Designing a minibinder against a DUF2288 domain-containing protein from Oxalobacteraceae

Target sequence: MNSTNNPPATLTDAYQAIHARLNGETARLQWHELLPHFASGAMVAVDASLDLIDVAVRISLDDTAAVSAWMGDGLVSKVSDALAAAWTETDPLLWSVIVKPWILVQPATQG

Starting binder, 92 residues: MSRFERENEEYLRDRRRVAEIYLEAMGRGRLSEEERAELREIYERNPEIEEIILANALELGLEDPEELLRSPEGKEFLKRMRGFSQILNFLQ

Folding the sequences together gives this model.
């Protein structure tokens, strides 16, 4: 009987379903591949201290309280011209996930 | 226009349209057959929009997304969904 997939039945189930989808859509891309997204103004930087996918889920749910708190702490922000210029020089790898109309990016840890 | 920008415009149009369907139906308290059919078409091409509707209904303690039509908190969510730009206003 429990072999069937459960539809979301609680907020936790719905959260987990969105989390799984966004996690599967997360990619590691070099900065130059992401540059058109920055040029369109769609790019949001997520501090390394945060779980990128948790942030992505909250943005997709329009959780303005959580997102405004992160932005007030400087942990979530639009990618600045200064940061983009620095990344253009080094062409780093970034974790990225699309949460339309934005793309969220976070520096990837070098292995 | 890039593929990303085109896909964003389609997504934003669909997201706005779902919110509008719900908001217009609030006076009736239920979705019409035509509205249900349009929602199905939107959800087939943008399944993440259905996920957002369901997750918010569940967060409000509702058992059925159509109950958003009778929820003051649901109305506020749908208005934010229609407007979309609220989080970006915080980016200053």
């Amino acid at each position: 009987m429990n072999s069937t997939n459960n539809p979301p039945a609680t907020l936790t189930d719905a959260y987990q379903a969105i989390h799984a989808r966004l996690n599967g859509e997360t990619a590691r891309l070099q900065w130059h591949e992401l540059l058109p997204h920055f040029a369109s103004g769609a790019m949001v930087a997520v501090d390394a201290s945060l779980d990128l996918i948790d942030v992505a889920v909250r943005i997709s749910l329009d959780d303005t309280a959580a997102v405004s708190a992160w932005m007030g702490d400087g942990l979530v922000s639009k990618v600045s011209d200064a940061l983009a210029a620095a990344w253009t020089e080094t062409d780093p790898l970034l974790w990225s996930v699309i949460v339309k109309p934005w793309i969220l990016v976070q520096p990837a840890t070098q292995g | 226009m890039s593929r990303f920008e085109r896909e964003n415009e389609e997504y934003l149009r669909d997201r706005r349209r779902v919110a509008e369907i719900y908001l217009e139906a609030m006076g009736r308290g239920r979705l019409s057959e035509e509205e249900r059919a349009e929602l199905r078409e939107i959800y087939e091409r943008n399944p993440e929009i259905e996920e957002i509707i369901l997750a918010n209904a569940l967060e409000l303690g509702l058992e059925d997304p159509e109950e958003l039509l009778r929820s003051p908190e649901g109305k506020e969510f749908l208005k934010r969904m229609r407007g979309f730009s609220q989080i970006l206003n915080f980016l200053q």

Every structure and binding outcome described here is a computed prediction, not a measurement.

1. The binder's Y11 rests against target K100, and its L88 against target W102. Do Y11->E and L88->Y together weaken or strengthen the predicted grip? Result: They weaken it greatly, and the starting design stays. The variant has no reliably modelled position on the target, so new contacts cannot be read, and neither swap can be blamed alone.

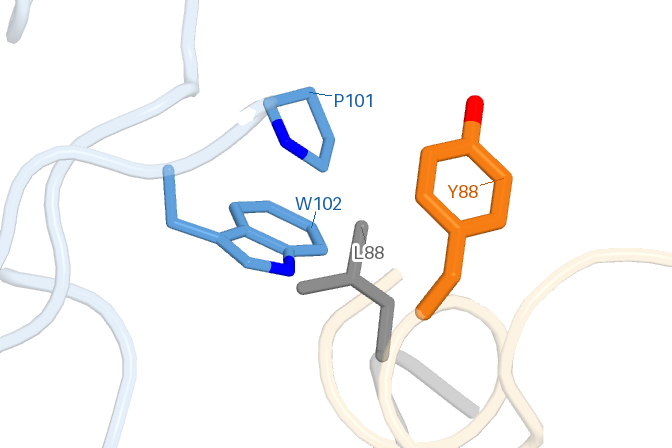
L88->Y near target P101 and W102, with the old side chain in gray, the new one in orange and target residues in blue. Only one of the repeated predictions is pictured each time, with dashes for its possible hydrogen bonds; only those that persist from model to model count as bonds in the text.

2. F4, in the binder's first helix, lies against target H37, A42 and I98. Does the F4->Q variant hold on as well as before? Result: No, it is predicted to hold on far less well, and its placement becomes uncertain. A polar amide is probably a poor substitute for a ring on this largely nonpolar patch.

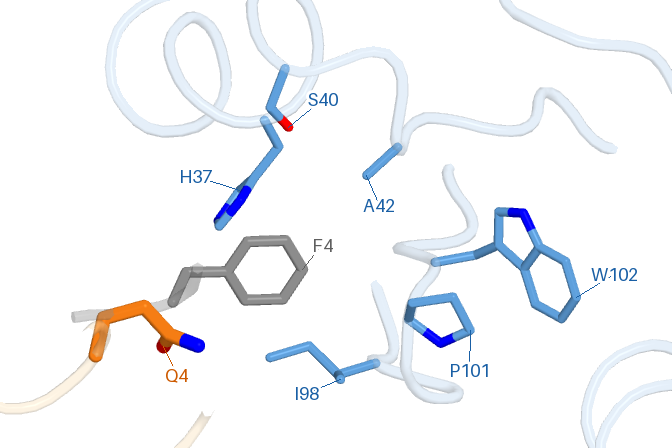
F4->Q, laid onto the earlier design's pose, with target H37, A42, I98 and their neighbors.

3. L54, in the binder's third helix, touches P8 in a loop near the target's N-terminus. Is binding lost with L54->Y? Result: No, predicted binding improves, and this variant becomes the best design so far. Y54 covers both target P7 and P8, likely because a flat aromatic ring stacks well against prolines. Other contacts adjust too: binder R15 gains a hydrogen bond to the backbone of target S60, while binder E48 loses its salt bridge to target K100.

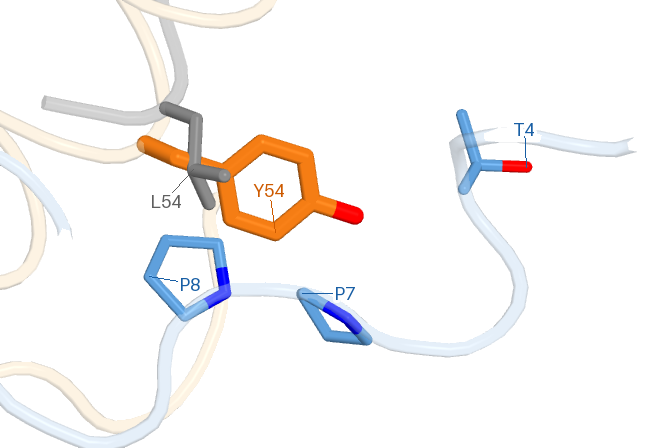
L54->Y beside target T4, P7 and P8.

4. The binder's C-terminal Q92 only grazes target K78. Does Q92->V lose or gain affinity relative to the best design so far? Result: Neither, as predicted affinity is about the same, and the swap is not kept. Valine also just brushes K78, which suggests that this position contributes little with either side chain.

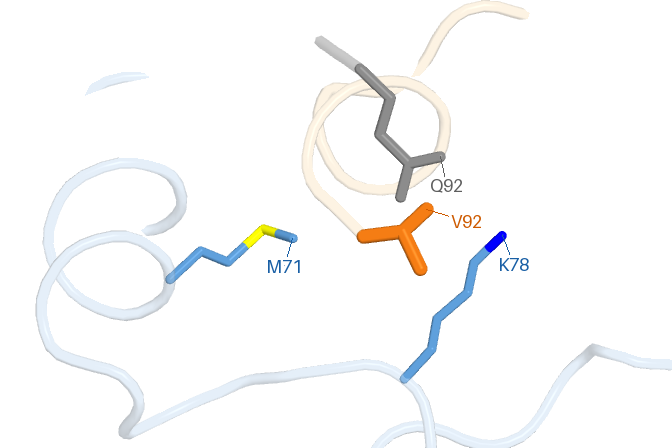
Q92->V near target M71 and K78, with the old binder laid onto the new pose.

5. L88, in the binder's C-terminal loop, now contacts target M71 and W102. Does L88->S weaken or strengthen the grip? Result: It weakens the predicted grip and is dropped. Serine loses M71 and hardly reaches W102, so it is probably too small and polar for this hydrophobic site. Binder R80 and S85 gain polar contacts with target D62, but these apparently do not compensate.

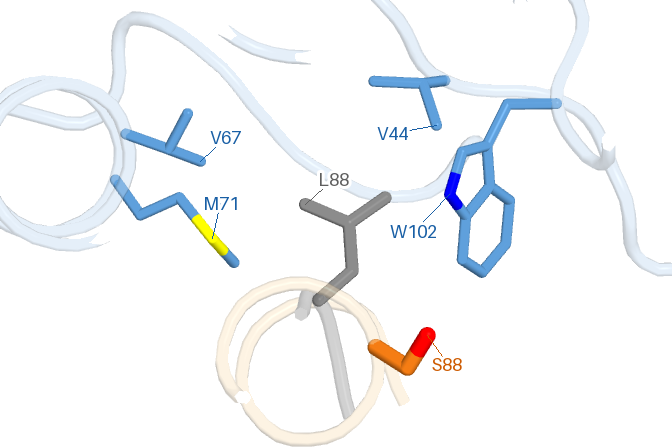
L88->S with target V44, V67, M71 and W102.

6. E50, in the binder's third helix, has no consistent contact with the target. Does the E50->R variant hold on as well as the best design so far? Result: No, its computed hold is far poorer, and it cannot be placed on the target with confidence. No lost contact of E50 explains this. Charge reversal may matter, since electrostatic forces act beyond touching distance.

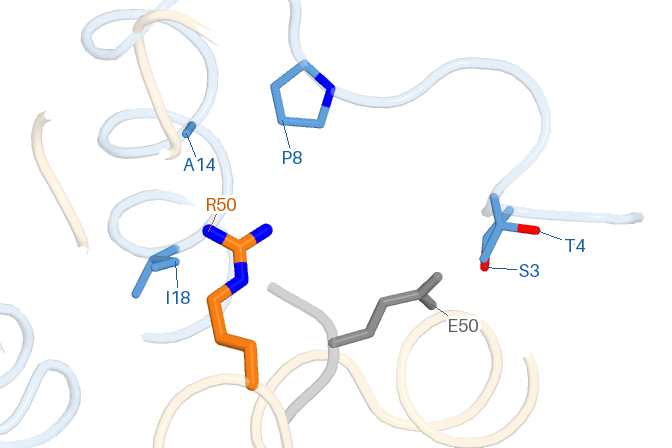
E50->R, laid onto the earlier design's pose, with target S3, T4, P8, A14 and I18.

7. F84, in the binder's C-terminal loop, lies against target D62. Is binding lost with F84->I? Result: Yes, predicted binding declines, and F84 stays. Isoleucine makes no lasting contact with the target, and nearby binder I87 also loses touch with D62. The shorter, branched side chain seems to lack the ring's reach.

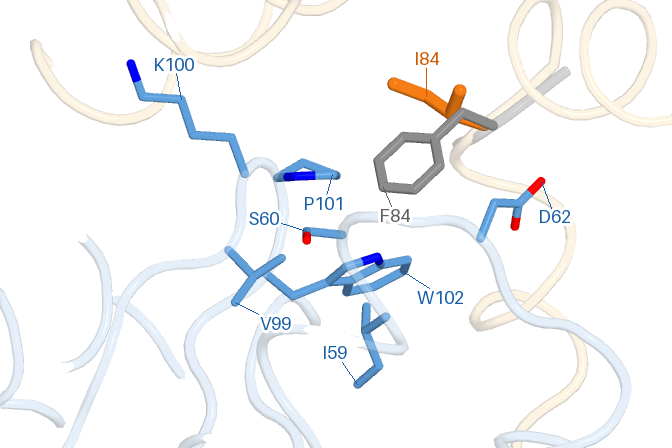
F84->I with target I59, S60, D62 and the stretch from V99 to W102.

8. Binder N56, in the third helix, skims target L61, while binder L88 contacts target M71 and W102. Does pairing N56->L with L88->F lose or gain affinity? Result: It loses predicted affinity, and the pair is not kept. L56 has no stable partner on the target, and F88 keeps W102 but not M71. Either swap, or their combination, could be responsible.

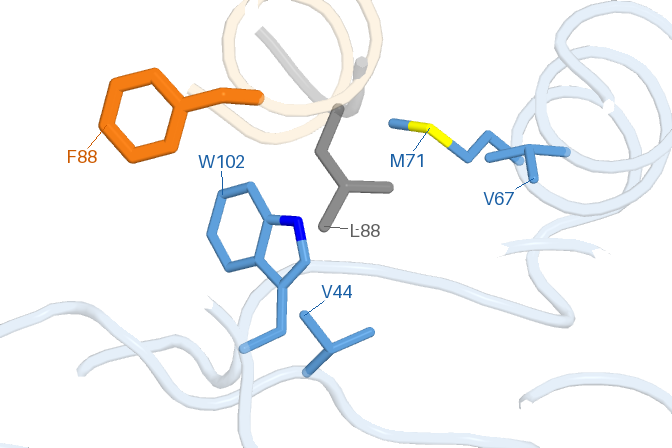
L88->F with target V44, V67, M71 and W102.

9. N8, in the binder's first helix, touches target K100 and P101 and hydrogen-bonds to the P101 backbone. Does N8->M weaken or strengthen the grip? Result: It sharply weakens the predicted grip, so N8 remains. Methionine touches the same residues but cannot donate the hydrogen bond. The binder shifts, and its E59 loses a salt bridge to target R58. The asparagine's bond probably helps hold the whole binder in register.

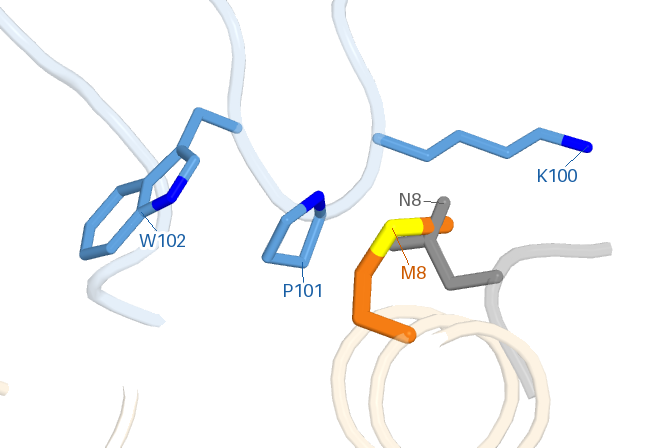
N8->M beside target K100, P101 and W102.

10. S85, in the binder's C-terminal loop, makes only glancing contact with target W102. Does the S85->F variant hold on as well as before? Result: No, it is modelled to hold on less well and is set aside. The new ring finds no lasting contact, even with the tryptophan. It may point the wrong way or disturb the loop, but the contacts do not settle the cause.

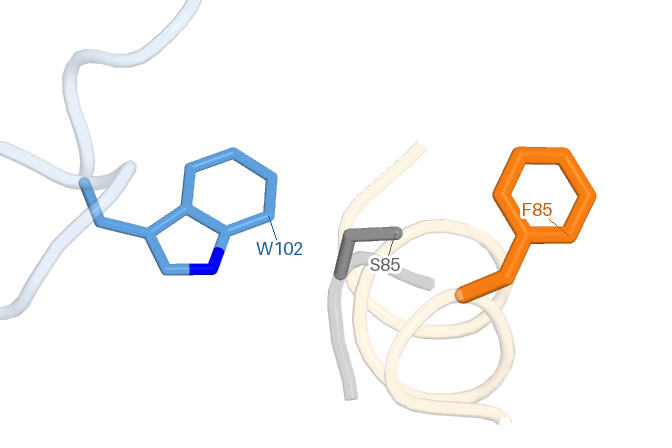
S85->F near target W102.

11. In the best design so far, binder F4 sits against target H37, I98 and I103. Is binding lost with F4->L? Result: Yes, computed binding declines, and F4 stays. Leucine maintains none of these contacts. Taken with step 2, this suggests that the patch needs the size and flat face of a ring as well as nonpolar character.

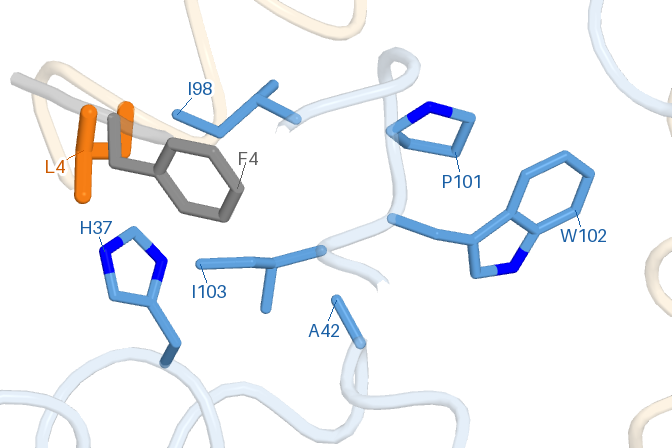
F4->L with target H37, I98, I103 and their neighbors.

12. E59, in the binder's third helix, leans on target L11 and forms a salt bridge with target R58. Does E59->T lose or gain affinity? Result: It loses predicted affinity and is not carried forward. Threonine gives up the salt bridge and scarcely meets L11. Glutamate probably suits the site because it offers both length and negative charge.

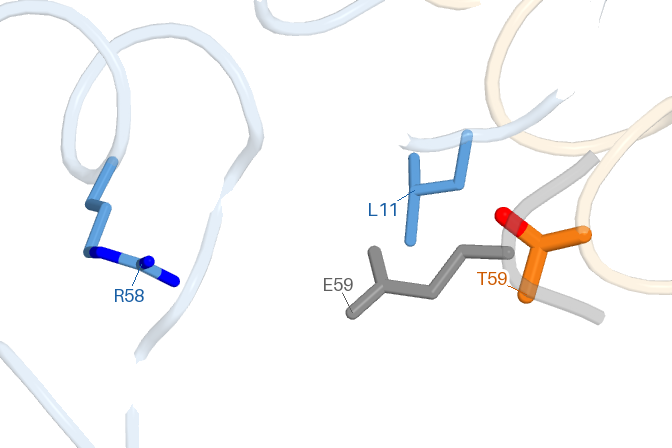
E59->T with target L11 and R58.

13. Binder E50 still has no regular partner on the target. Does E50->K weaken or strengthen the grip? Result: It weakens the predicted grip, so E50 stays. Lysine finds no partner either. Elsewhere, binder E48 regains its salt bridge to target K100, while binder I52 and I87 lose contact with target L61 and D62, respectively. As in step 6, positive charge seems unfavorable here, though the cause is unclear.

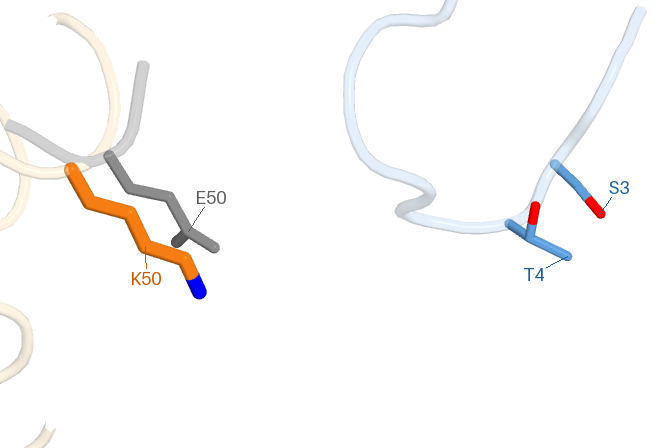
E50->K near target S3 and T4.

14. Neither binder E50 nor L69, in the binder's fourth helix, consistently touches the target. Does a variant with E50->R and L69->I hold on as well as the best design so far? Result: No, its predicted hold is much poorer, and both swaps are dropped. The binder adopts a different pose, with neither new residue engaging the target. E50->R alone is already costly in step 6, so it may account for the loss, while the separate effect of L69->I is unknown.

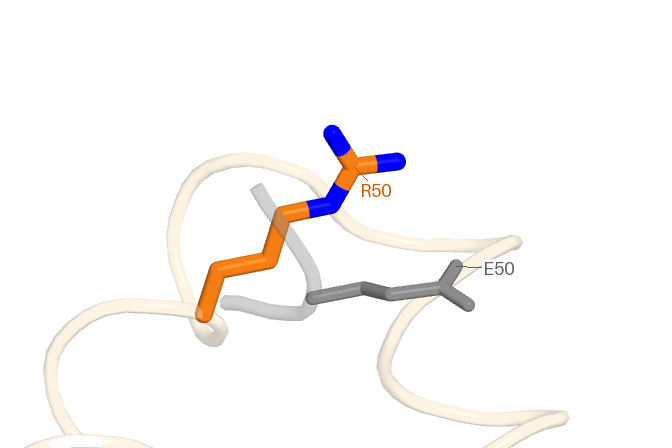
E50->R, with the old binder laid onto the new pose and no target residue close enough to draw.

15. L58, in the binder's third helix, touches target P8, T10 and L11, and I87, in its C-terminal loop, touches target D62, T64, V67 and W102. Is binding lost with L58->Y and I87->M? Result: No, predicted binding rises, and both swaps join Y54 in the new best design so far. Y58 keeps the old contacts, adds target A9 and hydrogen-bonds to the P8 backbone. M87 trades target V67 for I59, and binder N56 gains a hydrogen bond to the backbone of target L61. Tyrosine's hydroxyl and methionine's flexibility could each help, but their shares cannot be separated.

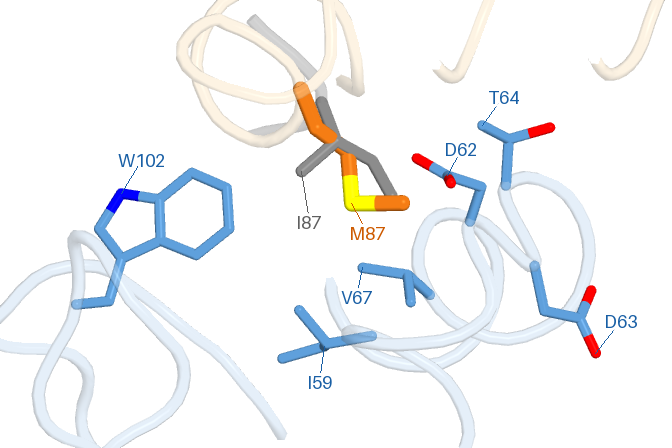
I87->M with target I59, D62, D63, T64, V67 and W102.

16. Binder F84 now lies against target I59, S60, D62 and W102. Does F84->L lose or gain affinity? Result: It loses a great deal of predicted affinity, and F84 stays. Leucine keeps none of these contacts. Binder M87 also leaves target W102, and binder N56 loses its new hydrogen bond. As in step 7, an aliphatic side chain falls short, suggesting that the ring supports the surrounding interface too.

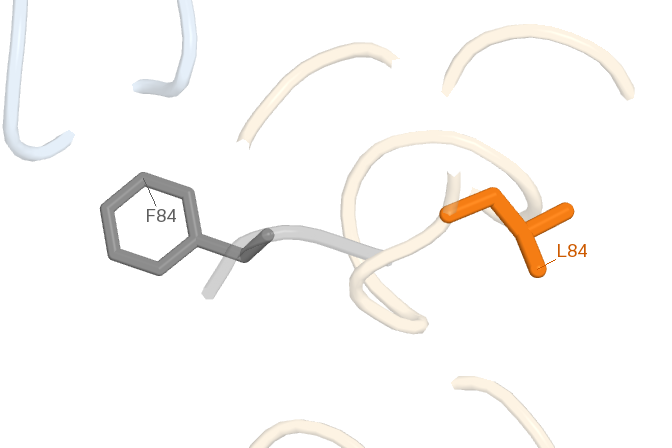
F84->L, with the old binder laid onto the new pose and no target residue close enough to draw.

17. Binder L88 now touches target V44 and W102. Does L88->F on its own weaken or strengthen the grip? Result: It strengthens the predicted grip and is kept. F88 retains both contacts and extends to target I59, V67, M71 and K78, probably filling this mostly hydrophobic pocket more fully. The same swap is part of a losing pair in step 8. Either N56->L masks its benefit there, or the benefit depends on the swaps from step 15.

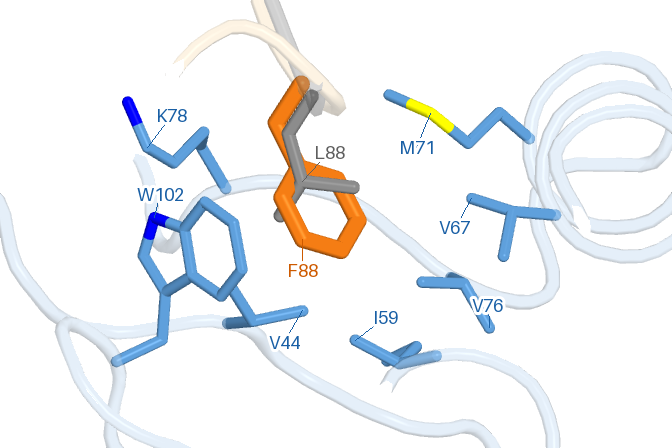
L88->F with target V44, I59, V67, M71, V76, K78 and W102.

The best design overall carries L54->Y, L58->Y, I87->M and L88->F. It is predicted to bind far better than the starting design, and its interface is modelled with confidence.

Final binder: MSRFERENEEYLRDRRRVAEIYLEAMGRGRLSEEERAELREIYERNPEIEEIIYANAYELGLEDPEELLRSPEGKEFLKRMRGFSQMFNFLQ

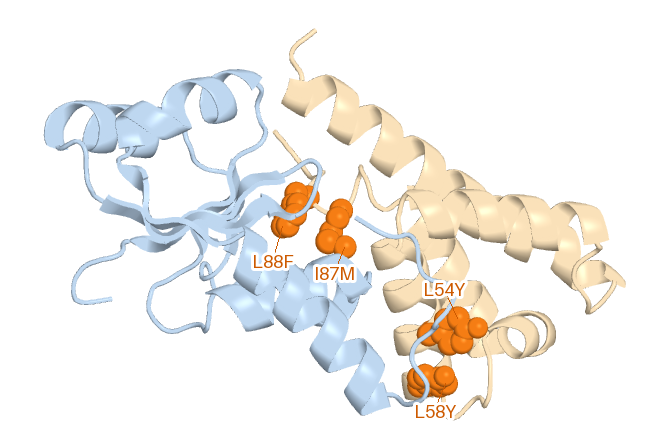
The final complex, with the target in pale blue, the binder in pale orange and the side chains that differ from the start as orange spheres.

What does this target want from a binder? The predictions favor aromatic side chains at three sites. Binder F4 covers target H37, I98 and I103. Binder Y54 and Y58 line the target stretch from P7 to L11, with Y58 hydrogen-bonding to the backbone of P8 and A9. Binder F84 and F88, joined by the flexible M87, fill the surface around target I59, V67, M71 and W102. The support for Y58 and M87 applies to them as a pair.

The predictions also favor well-placed polar groups: an asparagine at binder position 8 for the backbone of target P101, and a glutamate at 59 for target R58. In the final model, binder N56 bonds to the backbone of target L61, and binder R15 and E51 form salt bridges with target D62 and R21, respectively, though none of these is tested alone.

The predictions argue against aliphatic replacements for the binder's rings at 4 and 84, glutamine at 4, serine at 88, and positive charge at 50, where the final design's glutamate touches target P7. Added bulk is not favored everywhere: phenylalanine at binder position 85 finds no partner and lowers predicted binding, so rings seem to help where the target offers them a surface to lie against.